Biochemist: We start with a nanobody against an HTH arsR-type domain-containing protein.

Target: MKIDEIKNCCNIELDEISRLKKLLSNSYDELEFNKKTEIFKAISDPTRLQILSLLTLRDLYVCEIMAVLDKPQSTISHHLNVLKNAGFIEGHKEGIWTLYGLKNPEILILIDKLCDPIQ

Starting nanobody: QVQLVESGGGLVQAGDSLRLACAASGITSDNNYMGWFRQAPGKEREYIARINYNGIFTYYADSVKGRYTISRDNAKNTAYLQMNSLKPEDTANYYCAALVFGIDGGKLKLYRYWGQGTQVTVSS

Backbone model:
């Protein structure tokens, strides 16, 4: 088996590689791939997952997020901007305060499904 | 027990307006969203609007954006969908939905509830 597997890889025809390149090009838009990558990057941070978890239960002002997570405003504002730009949260201005809420209220459930063992 | 009862559907002419109401009972948590789906014959259900509990954050599908407005009155536990400039392609069965988050067994749980639907028919 191992020798046969190596031999099969080494014998891949150039026409098959060209076919696979065409299928990939036809199946995936590079801009959509890059957008998906930026979305996953936005949730690849423990603090940003904590923010999403809090917002699943209640809309919160920046000062409340700072107090719960015990982190400075500059750190929390950065994380909120990353999440907002990726489309996970939205802000609502109330004078000098900004209230944040989830754009998709199911997002943490979806993330949990992605991280569970394959069913 | 959560129950959702829709009202306000009917037959109207293109360009008319309708206001749907969804009376909710049994929701005991402020952590909820109310929304509207619609389903035309032979098509899949389309998520068209959602509002969070405090009414600040809303969602609209592109197909209805600018024509439909979702609102809620928490004193009456009722969500509303104001539908303006109706088109024949808006003809569908309209369902109210509620999305309620809770903790069960130490885990976050999502509960979805549906109304029975109210028919909206827009003639040309």
């Amino acid at each position: 088996m191992k020798i046969d597997e190596i031999k099969n890889c080494c014998n891949i025809e150039l026409d098959e590689i060209s076919r696979l390149k065409k299928l990939l090009s036809n199946s995936y838009d590079e801009l959509e791939f890059n957008k998906k990558t930026e979305i996953f990057k936005a949730i690849s941070d423990p603090t940003r997952l904590q923010i999403l978890s809090l917002l699943t239960l209640r809309d919160l002002y920046v000062c409340e997020i700072m107090a719960v997570l015990d982190k400075p405003q500059s750190t929390i504002s950065h994380h909120l901007n990353v999440l907002k730009n990726a489309g996970f949260i939205e802000g609502h201005k109330e004078g000098i305060w900004t209230l944040y809420g989830l754009k998709n209220p199911e997002i943490l459930i979806l993330i949990d499904k992605l991280c569970d063992p394959i069913q | 027990q959560v129950q959702l009862v829709e009202s306000g559907g009917g037959l109207v002419q293109a360009g008319d307006s309708l206001r749907l109401a969804c009376a909710a009972s049994g929701i005991t948590s402020d952590n909820n969203y109310m929304g509207w789906f619609r389903q035309a014959p032979g098509k899949e259900r389309e998520y068209i609007a959602r509002i969070n509990y405090n009414g600040i954050f809303t969602y609209y599908a592109d197909s209805v954006k600018g024509r439909y407005t979702i609102s809620r009155d928490n004193a009456k536990n009722t969500a509303y969908l104001q539908m303006n400039s109706l088109k024949p392609e808006d003809t569908a069965n309209y369902y109210c939905a509620a999305l309620v988050f809770g903790i069960d067994g130490g885990k976050l749980k999502l509960y979805r509830y549906w109304g029975q639907g109210t028919q909206v028919t827009v003639s040309s």

How does it sit?

Structural biologist: All structures and binding outcomes here are computed, not measured. Numbering runs sequentially along each chain. In CDR1, Asn31 hydrogen-bonds to the backbone of target Thr56, and Tyr33 rests on target Pro105. In CDR2, Arg50 bonds to the backbone of target Lys103, Asn52 and Asn54 bond to target Asp59, and Ile56 and Phe57 lie on the target's strands. CDR3 meets the helices through Phe101, Leu108 and Leu110, while its Arg112 forms a salt bridge with target Glu106.

Biochemist: Taking that as our working design, how does Ile56Val stack up against it?

Structural biologist: Roughly level, by prediction. Valine is one carbon smaller but still reaches target His92 and Leu99, so that carbon seems dispensable. We keep isoleucine.

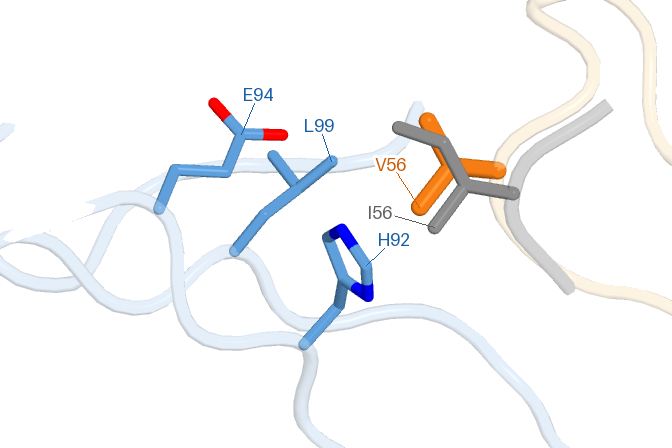
Ile56Val beside target His92, Glu94 and Leu99, with the old side chain gray, the new one orange and target residues blue. These views use one predicted model apiece and draw its polar contacts as dashes; only those that persist from model to model count as bonds in the text.

Biochemist: Would Tyr53Phe bind any differently?

Structural biologist: Essentially no differently, in the model. This CDR2 ring makes no lasting target contact with or without its hydroxyl. The working design stays.

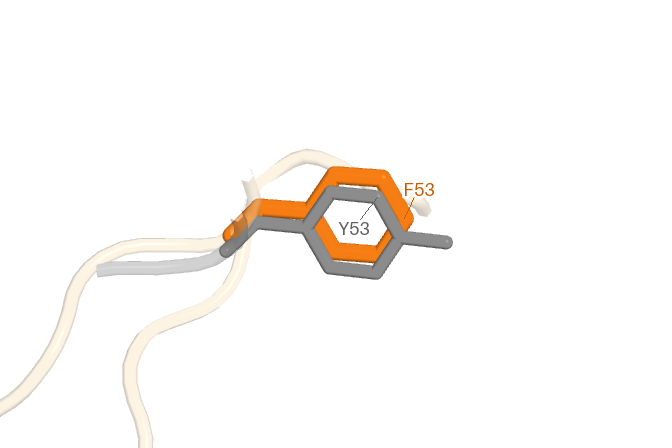
Tyr53Phe, with no target residue near enough to draw.

Biochemist: Does Tyr33Phe/Ile56Val/Leu99Ile hurt binding?

Structural biologist: No, predicted binding is essentially unchanged. Binder positions 33 and 56 keep their partners. In CDR3, Ile99 settles against target Pro105 and Glu106, which leucine only grazes, but binder Leu108 loses target Ile109. These conservative changes may simply trade one contact for another, and none is kept.

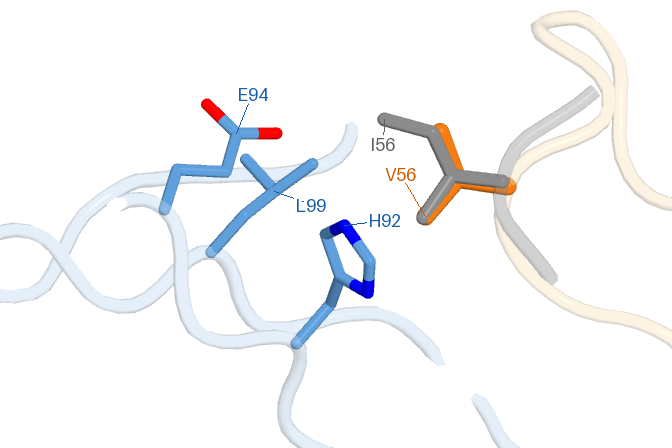
Ile56Val in this triple mutant, with target His92, Glu94 and Leu99.

Biochemist: What's the binding outcome of Tyr33Trp/Phe101Pro/Leu110Phe?

Structural biologist: No meaningful shift is predicted. The larger Trp33 adds target Leu102, while Pro101 keeps target Thr56 but gives up Pro105. Phe110 trades target Glu106 for Thr56 and Ile109, and binder Leu108 loses its own contact with that isoleucine. Gains and losses appear to balance, so we stay put.

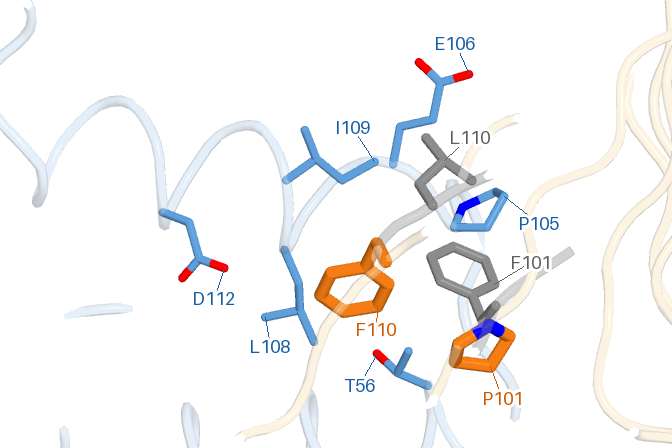
Leu110Phe and Phe101Pro among target Thr56, Pro105, Glu106 and Ile109.

Biochemist: How does Tyr53Phe/Leu108Phe/Leu110Ile compare with the working design?

Structural biologist: Ahead of it in predicted binding. Where binder Leu108 touches target Thr56 and Ile109, Phe108 lies against target Leu52, Thr56 and Leu108 and makes a backbone hydrogen bond to target Asp112. Ile110 holds target Glu106 and adds Ile109, while Phe53 stays out of contact. Elsewhere, binder Tyr33 gains packing and a hydrogen bond with target Leu102, and binder Arg50 exchanges target Pro105 for a salt bridge with Glu90.

Fuller coverage of the helices' hydrophobic side chains is a plausible reason, though this mutant can't apportion credit. All three changes enter the working design.

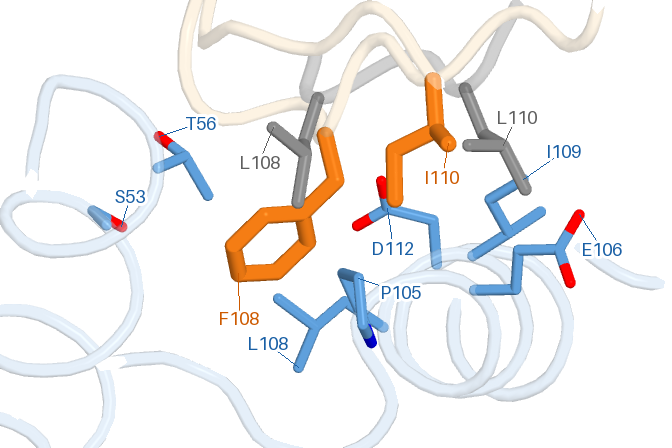
Leu108Phe and Leu110Ile near target Thr56, Glu106, Leu108, Ile109 and Asp112, with the old binder laid onto the new pose.

Biochemist: Would Phe57Val/Phe108Tyr/Arg112Lys bind any differently?

Structural biologist: Yes, far more weakly, by prediction. The mutant can't be placed reliably, so there are no new contacts to read. The changes shrink a side chain covering the strands, add a hydroxyl near target leucines and alter the partner of target Glu106. Any could matter, and we keep none.

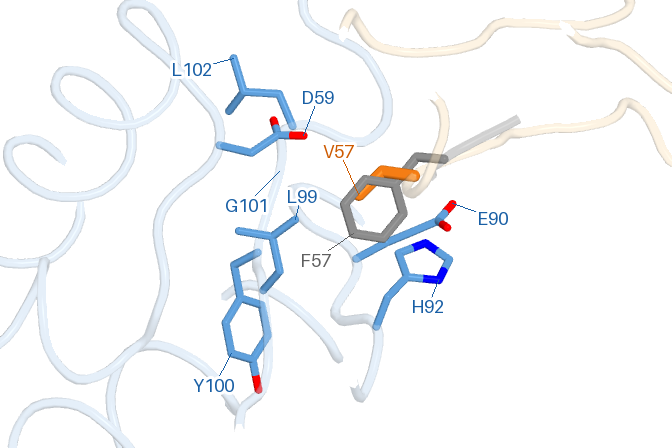
Phe57Val with target Asp59, Glu90, His92, Leu99 and Tyr100.

Biochemist: Does Asn54Ser/Gly106Asn/Arg112Tyr hurt binding?

Structural biologist: No, computed binding is about the same. Ser54 preserves the hydrogen bond to target Asp59. In CDR3, Asn106 loses glycine's faint touch on target Asp112, and Tyr112 merely brushes target Glu106 in place of the salt bridge. Binder Tyr33 also loses its packing against target Leu102, and binder Arg50 its bridge to target Glu90. The contacts don't explain why this costs so little. The working design stands.

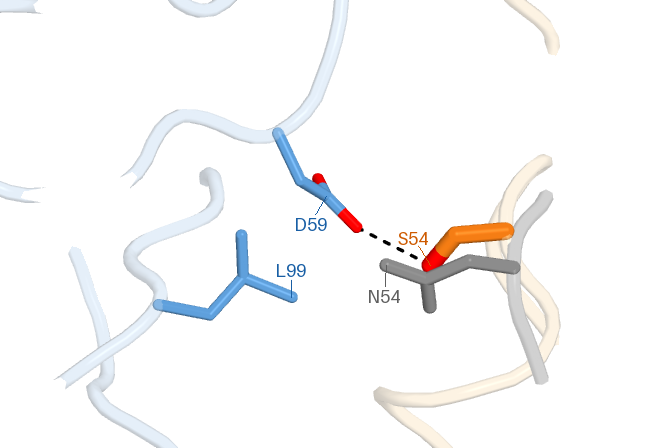
Asn54Ser beside target Asp59 and Leu99.

Biochemist: What's the outcome of Arg112Tyr alone?

Structural biologist: A reduction in predicted binding. Tyrosine touches and hydrogen-bonds to target Glu106 but offers no positive charge. Binder Arg50, Leu99 and Lys107 also lose their links to target Glu90, Glu106 and Asp112, respectively. Lost charge pairing may contribute, although the previous mutant tolerates the same change, so its cost seems to depend on context. Arg112 stays.

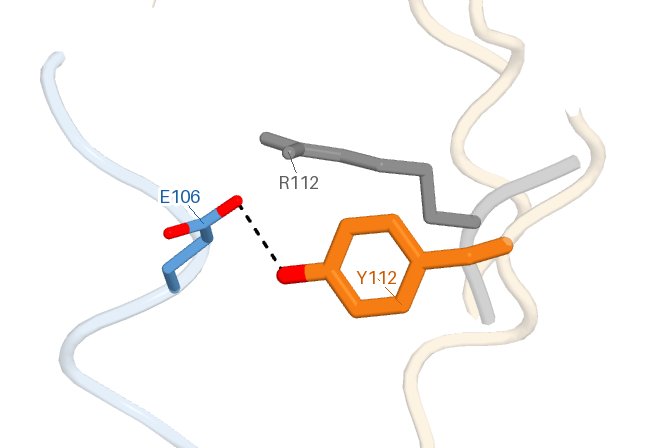
Arg112Tyr beside target Glu106.

Biochemist: How does Phe57Leu stack up?

Structural biologist: It's predicted to come out ahead. Leucine keeps target His92, Leu99 and Tyr100 and lets go of Asp59, Glu90, Gly91 and Gly101. Meanwhile, target Asp59 gains a hydrogen bond from binder Tyr33 and packing from binder Asn52. Perhaps leucine covers enough of the strands while leaving polar neighbors room around that aspartate. We carry Leu57 forward.

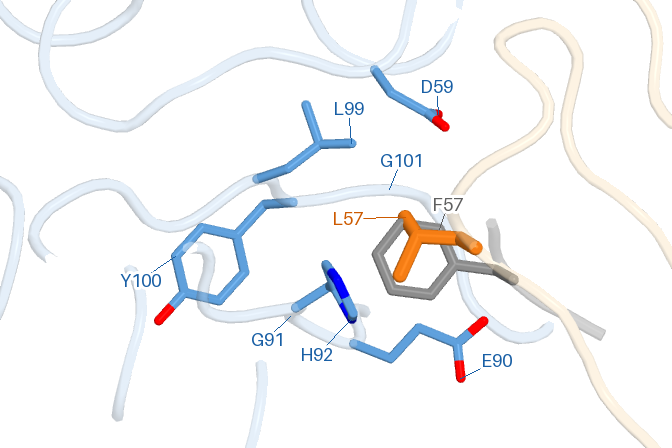
Phe57Leu with target Asp59, Glu90, His92, Leu99 and Tyr100.

Biochemist: Would Phe108Leu make any difference to binding?

Structural biologist: Yes, it's expected to bind far more weakly. In the working design, the ring nestles among target Leu52, Ser53, Thr56, Leu108 and Ile111. With leucine, no dependable arrangement emerges. This single change shows the phenylalanine matters here, probably because its broad face spans residues from both helices better than leucine can. We retain Phe108.

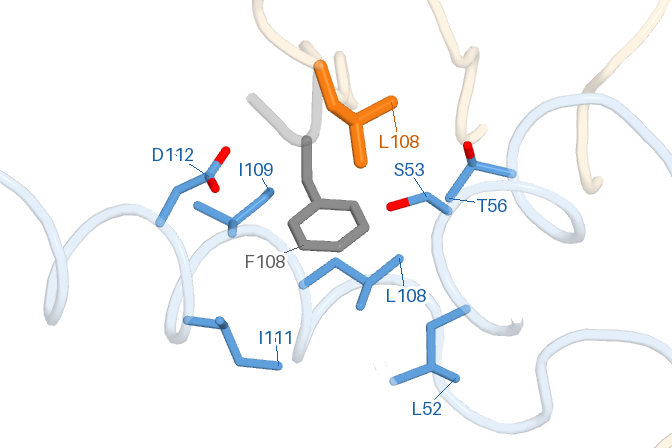
Phe108Leu among target Leu52, Ser53, Thr56, Leu108, Ile111 and Asp112.

Biochemist: Does Leu57Phe/Phe108Leu/Ile110Pro hurt binding?

Structural biologist: Yes, predicted binding falls sharply. Phe57 spreads over the strands again. Binder Leu108 keeps only target Thr56, without the backbone bond to Asp112. Pro110 keeps only target Ile109, where isoleucine also covers Pro105, Glu106 and Leu108. Binder Tyr33 loses its bonds to target Asp59 and Leu102, and new contacts from binder Tyr47, Arg50 and Leu99 evidently don't compensate. Thinner packing against the helices is a likely contributor, and the mutant is set aside.

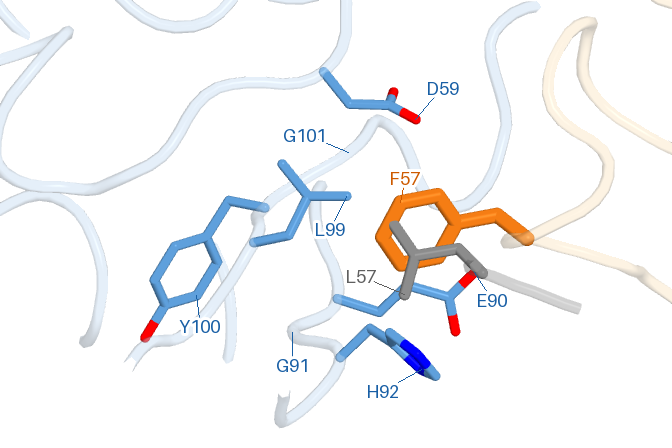
Leu57Phe with target Asp59, Glu90, His92, Tyr100 and Gly101.

Biochemist: What's the binding outcome of Phe108Gly?

Structural biologist: A large predicted reduction, with no trustworthy placement. Glycine could in principle still make the backbone bond to target Asp112, but it has no side chain to bury against target Leu52 and Leu108, which again suggests the ring's packing matters. The working design is unchanged.

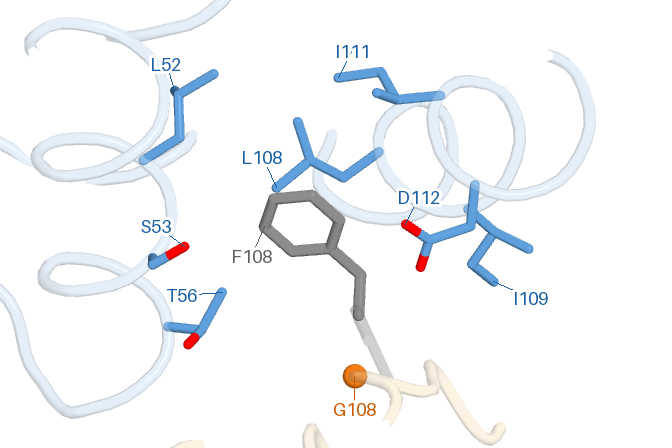
Phe108Gly laid onto the earlier design's pose, near target Leu52, Thr56, Leu108 and Asp112.

Biochemist: How does Asn31Ile/Phe108Leu/Ile110Pro compare?

Structural biologist: Far behind in predicted binding, and its position is too uncertain to assign contacts. Isoleucine's side chain can't replace asparagine's hydrogen bond to the backbone of target Thr56, and proline constrains CDR3. But Phe108Leu is very costly alone, so neither companion can be blamed separately. We adopt none of them.

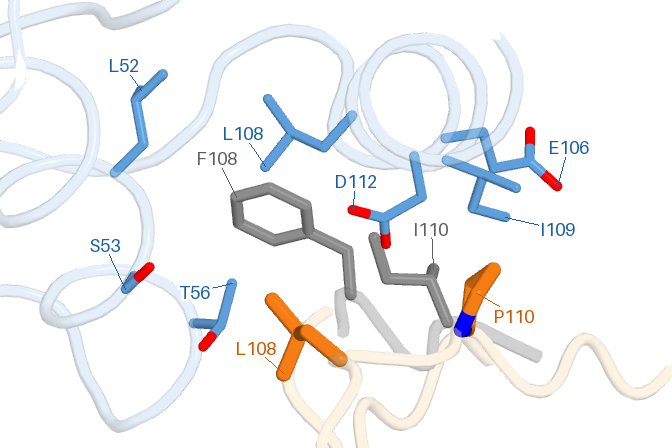
Phe108Leu and Ile110Pro laid onto the earlier design's pose, near target Leu52, Thr56, Glu106, Leu108 and Ile109.

Biochemist: Would Phe101Leu bind any differently?

Structural biologist: Yes, more strongly, in the model. Leucine keeps target Pro105 and releases Thr56 and Leu102, while binder Ile103 gains target Ser53. Binder Tyr33 loses its bond to target Asp59, and binder Phe108 loses target Ser53 and Ile111. A smaller side chain may let CDR3 settle more comfortably, but the contacts alone don't account for the gain. Leu101 joins the working design.

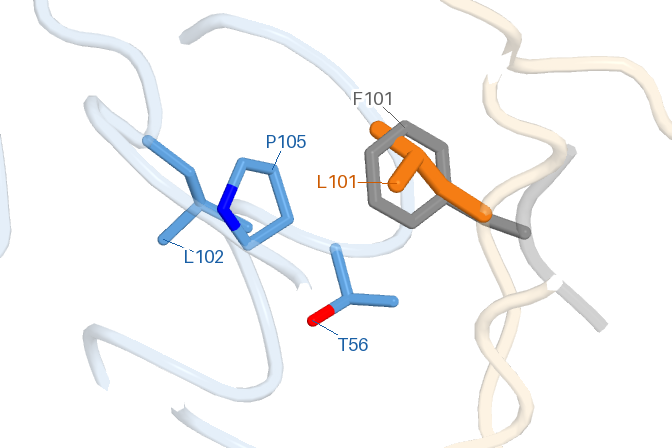
Phe101Leu with target Thr56, Leu102 and Pro105.

Biochemist: Does Phe108Leu/Ile110Leu/Arg112Asp hurt binding?

Structural biologist: Yes, predicted binding suffers greatly, and no convincing complex forms. The mutant removes the ring beside target Leu52 and Leu108, reshapes the side chain lying along the target's Pro105 helix, and swaps the positive partner of target Glu106 for a negative charge. Repulsion could compound the loss of the ring, but the effects aren't separable. These changes are dropped.

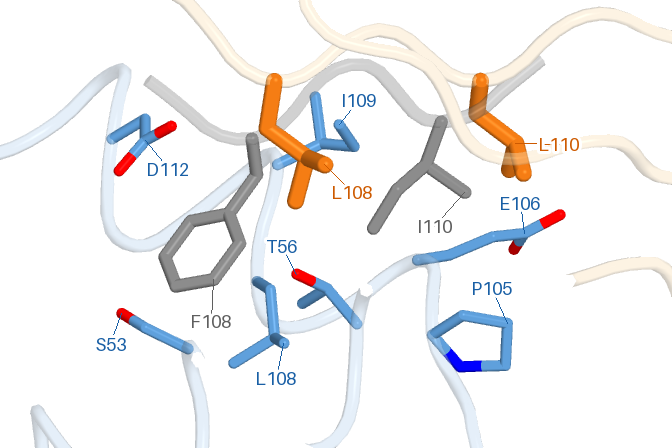
Phe108Leu and Ile110Leu near target Thr56, Pro105, Glu106, Leu108 and Ile109.

Biochemist: Which design is best overall?

Structural biologist: The one carrying Tyr53Phe/Phe57Leu/Phe101Leu/Leu108Phe/Leu110Ile. It's predicted to bind far better than the start, with moderate confidence in the modeled interface.

Final nanobody: QVQLVESGGGLVQAGDSLRLACAASGITSDNNYMGWFRQAPGKEREYIARINFNGILTYYADSVKGRYTISRDNAKNTAYLQMNSLKPEDTANYYCAALVLGIDGGKFKIYRYWGQGTQVTVSS

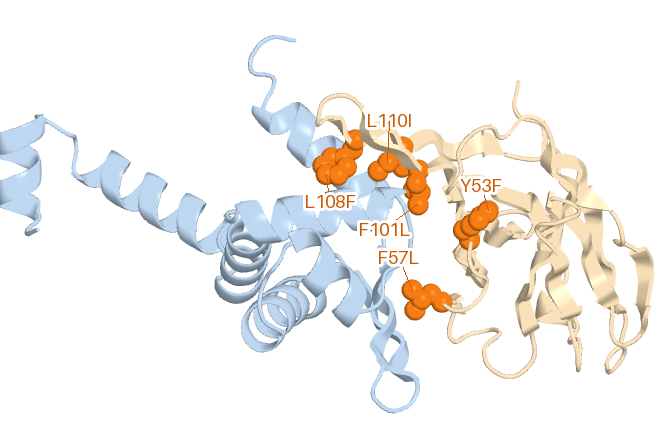
The final complex, with the target pale blue, the binder pale orange and side chains that differ from the start as orange spheres.

Biochemist: So what does this target want from a binder?

Structural biologist: The predictions favor hydrophobic coverage of its helices, most clearly by binder Phe108 against target Leu52 and Leu108. Binder Ile110 lies alongside, though its contribution is never isolated. Bigger isn't always better: leucine is preferred to phenylalanine at binder 57, over target His92 and Leu99, and at binder 101, against target Pro105.

Polar partners surround that packing. Binder Arg112 and Arg50 pair with target Glu106 and Glu90, binder Asn52 bonds to target Asp59, and binder Asn31 and Tyr33 bond to the target's backbone. Conservative changes at binder 53 and 56 matter little.

The predictions argue against leucine or glycine at binder 108, and against tyrosine at 112 on its own. Binder Ile31, Val57, Tyr108, Pro110, Lys112 and Asp112 deserve caution too, though each appears only alongside other changes.